# Reading a minibinder interface, one mutant at a time

The target is the AP complex subunit sigma from Mesangiospermae.

Target sequence: MIHFVLLISRQGKVRLTKWYSPYAQKERTKVVRELSGMILSRGPKLCNFVEWRGFKVVYKRYASLYFCMCVNQDDNELEILEIIHHFVEILDRYFGSVCELDLIFNFHKAYYILDEILIAGELQESSKKAVARLIAAQDALVEAAKEQANSVSYMISQATK

Starting binder sequence: RSKKEKIEALLEAFLLQAKNIIKEIKERLKEREEFIKIQEENPGKDGSFEFHITPADIIEAGLKYLKKIFKNFISQVKNL

A model of the two together, with the target as the first chain:
């Protein structure tokens, strides 16, 4: 079970939290501060998980962002890394890149995608089909926007002749 | 076709892109307010989001997009 998801920038700014287990607000603030400091101080040679308060925090850096998931000690960290990679893959398809700028500018879409993947901290098998449909719909929208942009560029080109 | 006419076309395209980015900044700010309202109406539920992105963060991100398209415009002009 995933207890929470945390996205942290390299500069230590928190960009997203999702809490699947009950945490009081004071505890949430302390969790974020402690994990940010711990994860950002780790060298690149260290493994992609750390023990924290009897839990396992699995993390992976993509570009300027650290994707972190807190799970139980007996949870399979490789399985959690696969969930992180899956989330990043969808973000990459939807935004064209996984960067902090796109997350900030399209934050509600990032939250929506996370909720399609995880319900109550569990990976959804039906979400793979829903995610595939979302990706296909986004691809169609991007193609339509390209066609519209090309049409505008064509009109400008004709006006400059 | 003159270089001046090509530059004017590039400028017009840039200005349209800039206008669209400014419009998107306003829309993202509006969506932020709605998302926060939803979170305030549903506090303490399991699977709750906590929102960390400020209006300043959204404006700064939009300005960075503007900077990128401006740099691209300058590059296109230099390659004429």
């Amino acid at each position: 079970m995933i207890h929470f998801v945390l996205l942290i920038s390299r500069q230590g700014k928190v960009r997203l939290t999702k809490w699947y287990s009950p945490y009081a607000q004071k505890e949430r603030t302390k969790v974020v501060r402690e994990l940010s400091g711990m994860i950002l101080s780790r060298g690149p040679k260290l493994c992609n998980f750390v023990e924290w308060r009897g839990f396992k925090v699995v993390y992976k850096r993509y570009a300027s962002l650290y994707f972190c998931m807190c799970v139980n000690q007996d949870d399979n960290e490789l399985e959690i890394l696969e969930i992180i990679h899956h989330f990043v893959e969808i973000l990459d398809r939807y935004f064209g890149s996984v960067c902090e700028l796109d997350l900030i500018f399209n934050f509600h879409k990032a939250y929506y995608i996370l909720d399609e993947i995880l319900i109550a901290g569990e990976l959804q098998e039906s979400s793979k089909k829903a995610v595939a449909r979302l990706i296909a719909a986004q691809d169609a929208l991007v193609e339509a926007a390209k066609e519209q942009a090309n049409s505008v560029s064509y009109m400008i080109s004709q006006a400059t002749k | 076709r003159s270089k001046k006419e090509k530059i004017e076309a590039l400028l017009e395209a840039f200005l349209l892109q800039a206008k669209n980015i400014i419009k998107e900044i306003k829309e993202r700010l509006k969506e932020r307010e709605e998302f926060i309202k939803i979170q305030e109406e549903n506090p303490g539920k399991d699977g709750s989001f906590e929102f960390h992105i400020t209006p300043a963060d959204i404006i700064e991100a939009g300005l960075k997009y503007l900077k990128k398209i401006f740099k691209n415009f300058i590059s296109q002009v230099k390659n004429l």

Every structure and binding change here is a computational prediction, not a measurement.

## The binder's two helices

Problem: Binder Asp57, on the second helix, forms salt bridges with target Lys13 and Arg15. What happens to binding in the D57Y mutant?

Solution: It is predicted to go down, so the starting design remains the running best. The mutant has no reliable bound structure, perhaps because the ring is too bulky here.

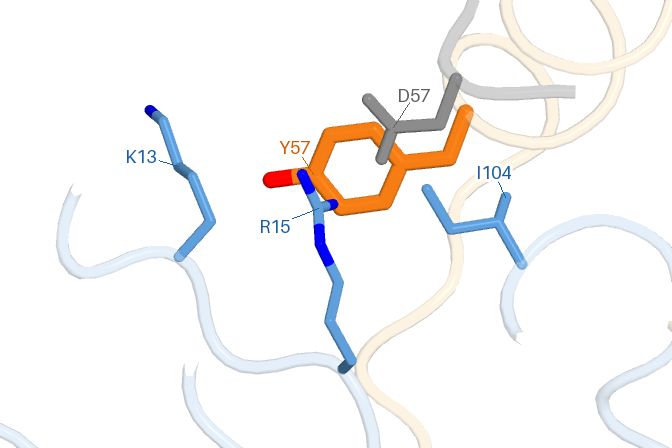
D57Y beside target Lys13, Arg15 and Ile104, with the old side chain gray, the new one orange and target residues blue. These views use one predicted model apiece and draw its polar contacts as dashes; the text goes by what most predictions agree on, which may be fewer bonds.

Problem: One turn along, binder Ala61 rests against target Leu101 and Ile104. Does A61I improve binding?

Solution: No, predicted binding worsens, and the binder's placement becomes uncertain. A branched side chain may not fit where a methyl group does.

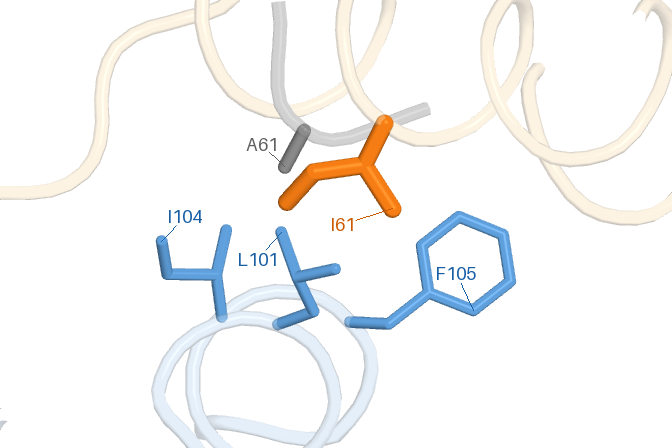
A61I with target Leu101, Ile104 and Phe105.

Problem: Binder Glu24, on the first helix, lies against target Phe105. Does the E24L mutant lose affinity?

Solution: No, modelled affinity is preserved, though the replacement is not kept. Leu24 finds no steady partner, so its hydrophobic surface probably goes unused.

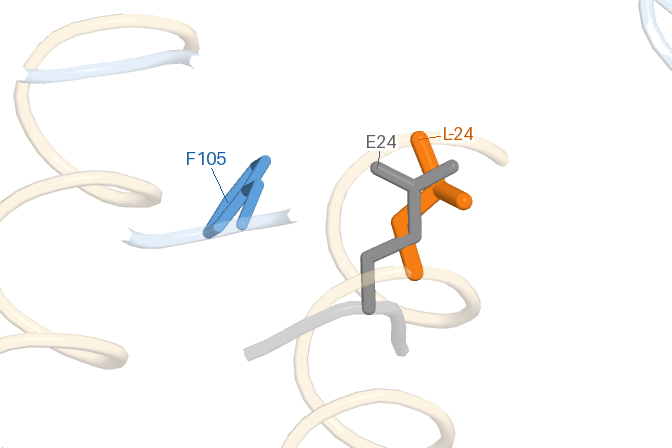
E24L with target Phe105.

Problem: A61F puts a ring in place of the binder methyl that meets target Leu101 and Ile104. Good idea or bad idea?

Solution: Bad idea by prediction, since binding drops. No dependable complex emerges, which again suggests crowding.

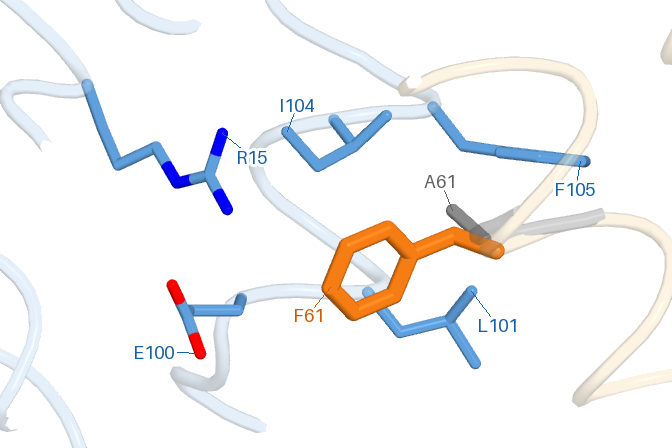
A61F with target Arg15, Glu100, Leu101, Ile104 and Phe105.

Problem: G47W replaces a binder strand glycine that grazes target Lys18, Trp19 and Tyr20. It comes with A61I, facing target Leu101 and Ile104. Is this mutant a poorer binder than the running best?

Solution: Yes, it is computed to be poorer, with no trustworthy placement. A61I is unfavorable alone, so the effect of Trp47 remains unknown.

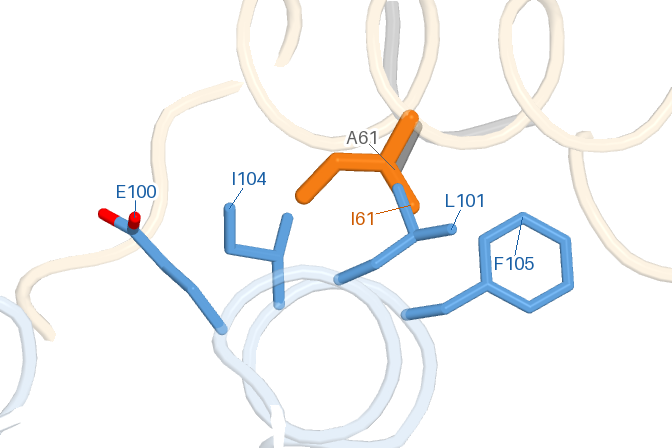
A61I, with the mutant laid onto the earlier design's pose, beside target Glu100, Leu101, Ile104 and Phe105.

## The connecting strand, its loop and the flanking helices

Problem: Binder His52, in the loop, touches target Val14 through Thr17 and hydrogen bonds to Thr17. If you can afford only mutants that improve binding, does H52N qualify?

Solution: It doesn't, as predicted binding is flat. Asn52 still touches target Val14 and bonds to both the backbone and side chain of Thr17, which may offset the lost packing.

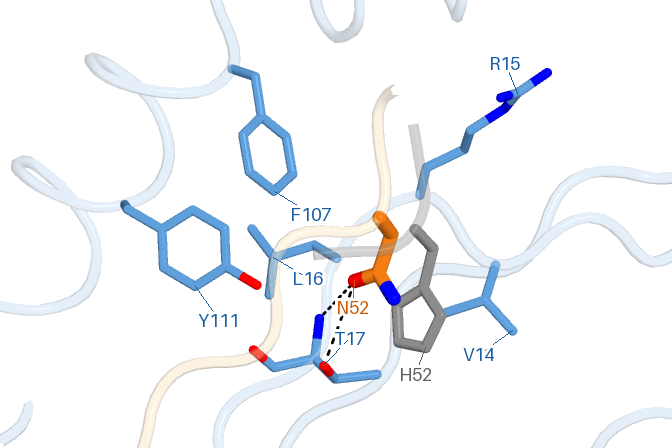
H52N with target Val14, Arg15, Leu16, Thr17, Phe107 and Tyr111.

Problem: D57Q removes the binder charge that pairs with target Lys13 and Arg15. What happens to binding?

Solution: It is expected to stay put. Gln57 only brushes target Arg15 and Ile104, while binder Arg28 gains hydrogen bonds to target Phe105 and Asn106. The salt bridges appear dispensable.

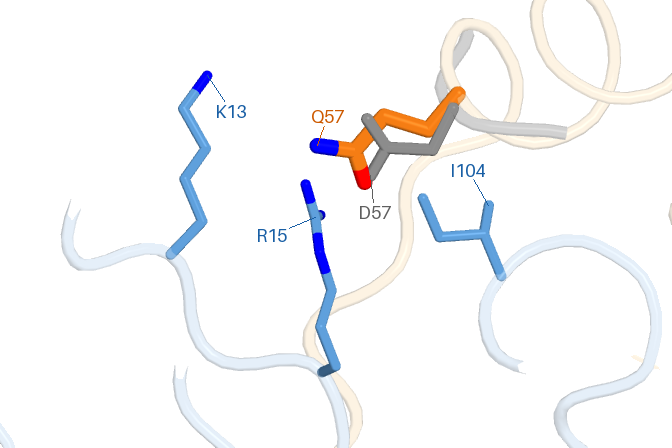
D57Q with target Lys13, Arg15 and Ile104.

Problem: A61Q puts a flexible, polar side chain where binder Ala61 meets target Leu101 and Ile104. Does it improve binding?

Solution: No, modelled binding is worse, and the complex is poorly defined. Branched, aromatic and polar replacements all suffer here, pointing to size as the likely cause.

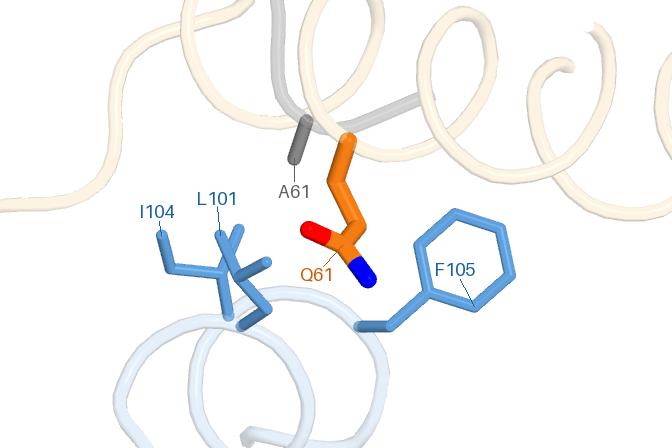
A61Q with target Leu101, Ile104 and Phe105.

Problem: Binder Ile25, on the first helix, touches target Phe105. Binder Phe49, on the strand, touches target Lys18, Tyr111 and Asp115. Does combining I25E and F49Y cost affinity?

Solution: No, predicted affinity holds, and neither replacement is kept. Tyr49 retains those neighbors and adds a hydrogen bond to target Asp115, while Glu25 nearly loses touch with target Phe105. A gain and a loss may cancel.

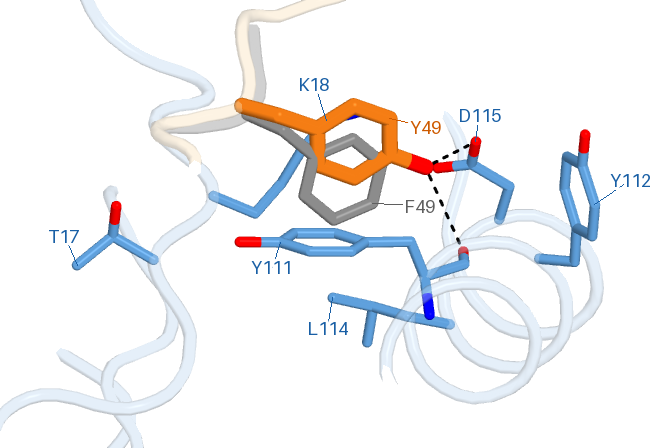
F49Y with target Thr17, Lys18, Tyr111, Tyr112, Leu114 and Asp115.

Problem: Binder Arg32, on the first helix, leans on target Phe107, and binder Ile53, in the loop, contacts target Ile104 and Phe107. Is R32W with I53D a good idea or a bad one?

Solution: A bad one in the model, where binding drops and no clear bound arrangement appears. A charge against hydrophobic residues could be responsible, as could the tryptophan's bulk.

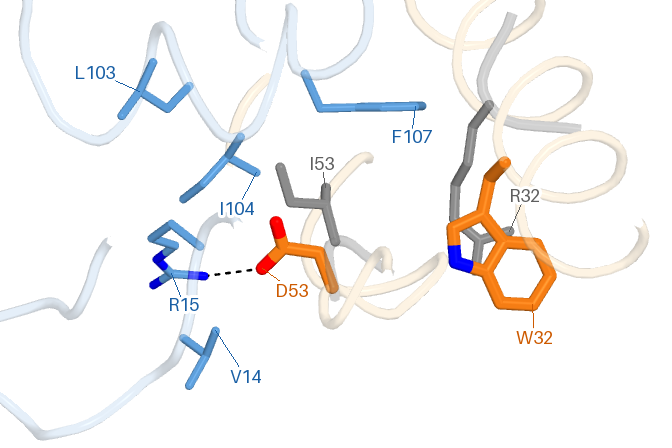
I53D and R32W with target Val14, Arg15, Leu103, Ile104 and Phe107.

Problem: D57F exchanges the binder aspartate that pairs with target Lys13 and Arg15 for a nonpolar ring. Is this a poorer binder than the running best?

Solution: Yes, it is predicted to be poorer, and its placement is unreliable. With tyrosine also unfavorable and glutamine tolerated, aromatic bulk is a likelier cause than lost charge.

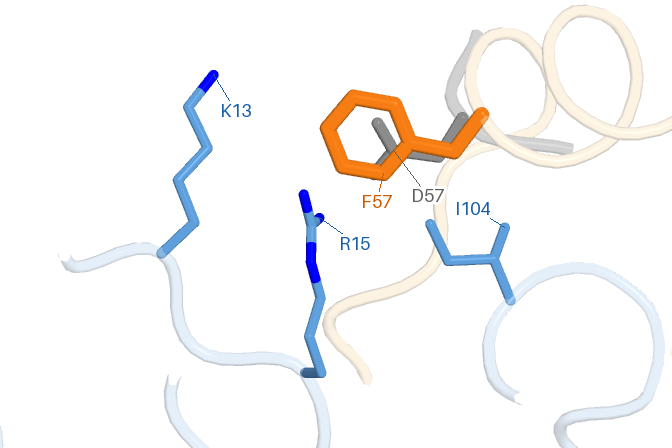
D57F with target Lys13, Arg15 and Ile104.

## Around target Phe107

Problem: Binder Phe51, in the loop, sits against target Phe107. Does F51L qualify for a budget reserved for improvements?

Solution: It qualifies, with a large rise in predicted binding, and becomes the running best. Leu51 still touches target Phe107. Binder Arg28 and Ala61 gain contacts with target Phe105, though binder Phe49 and Glu50 lose some of their own. The smaller side chain may let the helices settle more snugly.

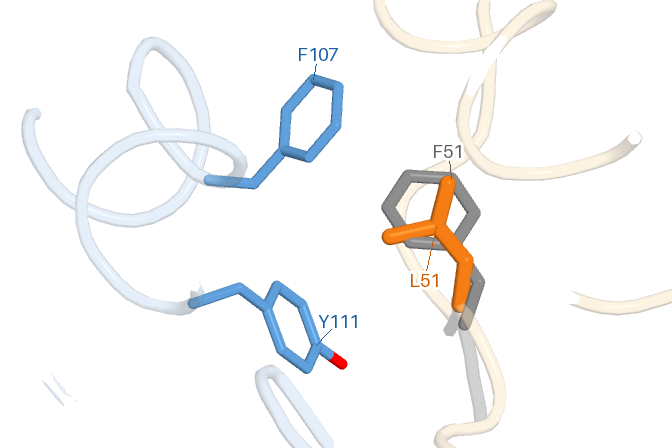
F51L with target Phe107 and Tyr111.

Problem: Binder Glu31, on the first helix, touches and hydrogen bonds to target His108. What happens to binding when E31I is added?

Solution: It is predicted to go up, and E31I joins the running best. Ile31 contacts both Phe107 and His108 of the target, suggesting that nonpolar packing is worth more here than the hydrogen bond.

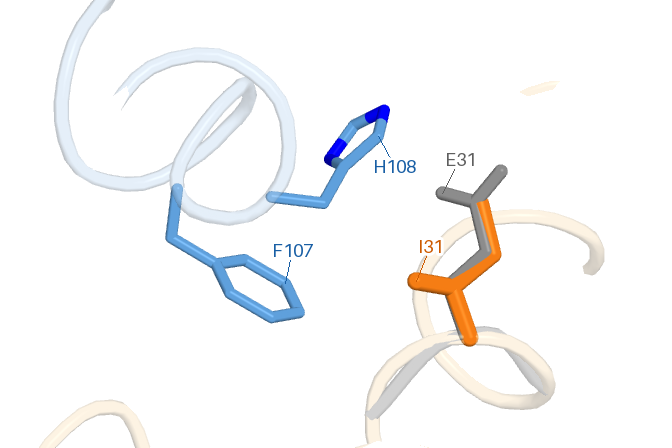
E31I with target Phe107 and His108.

Problem: A turn further on, binder Phe35 now nestles among target Phe107, His108, Tyr111 and Tyr112. Does F35I improve binding?

Solution: No, computed binding is far worse, so Phe35 stays. Ile35 reaches only target Phe107 and probably lacks the breadth to span this aromatic cluster.

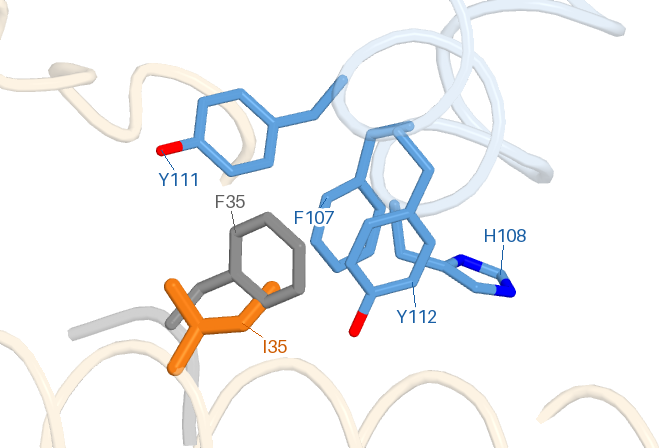
F35I with target Phe107, His108, Tyr111 and Tyr112.

## The polar margins and the target's tail

Problem: In the running best, binder Asp57 forms a salt bridge with target Arg15. Does the D57L mutant lose affinity?

Solution: No, expected affinity is about the same, and Asp57 is retained. Leu57 rests on target Ile104, plausibly trading an ionic contact for a comparable hydrophobic one.

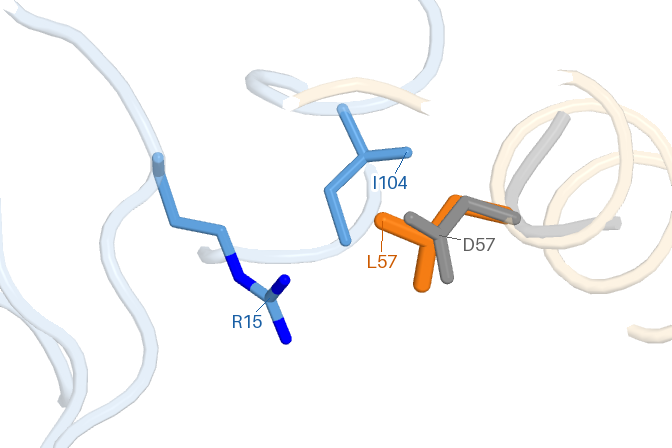
D57L with target Arg15 and Ile104.

Problem: Binder Arg28, on the first helix, touches target Phe105 and His108, bonds to Asn106 and the Phe105 backbone, and lies near the like-charged Lys109. Binder Asp46, in a loop, skims target Trp19 and Tyr20. R28N with D46A: good idea or bad idea?

Solution: Good idea, as modelled affinity rises, and both enter the running best. Asn28 keeps the backbone bond without placing a positive charge near target Lys109. Ala46 touches target Ser21, and the backbones of binder Gly44 and Lys45 bond to target Tyr23 and Arg28, respectively. Less repulsion, a better-seated loop or both could explain the gain.

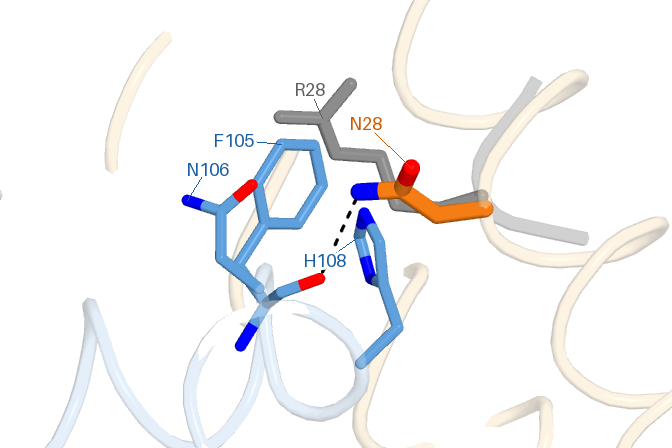
R28N with target Phe105, Asn106 and His108.

Problem: Binder Lys6, on the first helix, lies along target Ala159, Thr160 and Lys161, bonding to the backbone of the last two. Binder Leu51 now touches target Phe107 and Tyr111. Does K6N with L51F give a poorer binder than the running best?

Solution: Yes, a far poorer one by prediction, so neither is kept. Asn6 touches and bonds to target Ala159 alone. Phe51 has the same neighbors as leucine, so its contacts explain little. Undoing the favorable F51L probably matters, but the share due to K6N cannot be separated.

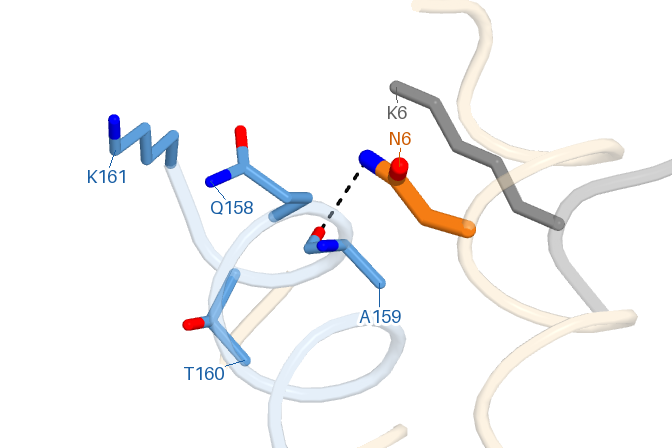
K6N with target Gln158, Ala159, Thr160 and Lys161.

## The whole interface

The best design overall carries R28N, E31I, D46A and F51L. It is predicted to bind far better than the start, through a confidently modelled interface.

Final binder sequence: RSKKEKIEALLEAFLLQAKNIIKEIKENLKIREEFIKIQEENPGKAGSFELHITPADIIEAGLKYLKKIFKNFISQVKNL

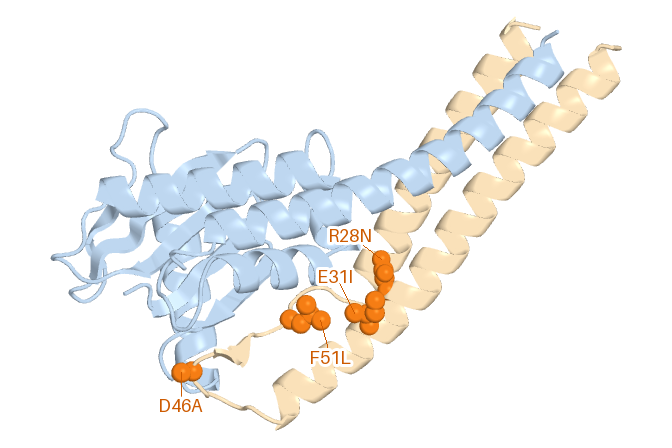
The final complex, with the target pale blue, the binder pale orange and side chains that differ from the start as orange spheres.

The predictions favor a binder that covers the target surface from Leu101 to Tyr112 with nonpolar side chains of suitable size. On the binder, that means a broad ring at 35, leucine rather than phenylalanine at 51, isoleucine rather than glutamate at 31, and a small alanine at 61. Binder Ile53, Ile58 and Tyr65 extend this patch, while the strand pairs with target Trp19 and binder Lys6 reaches the target's tail.

At the margins, the predictions favor the uncharged binder pair Asn28 and Ala46, tested only together, and tolerate asparagine at 52 and aspartate, glutamine or leucine at 57. They advise against enlarging Ala61, placing an aromatic ring at 57, trading Phe35 for isoleucine, or combining Trp32 with Asp53.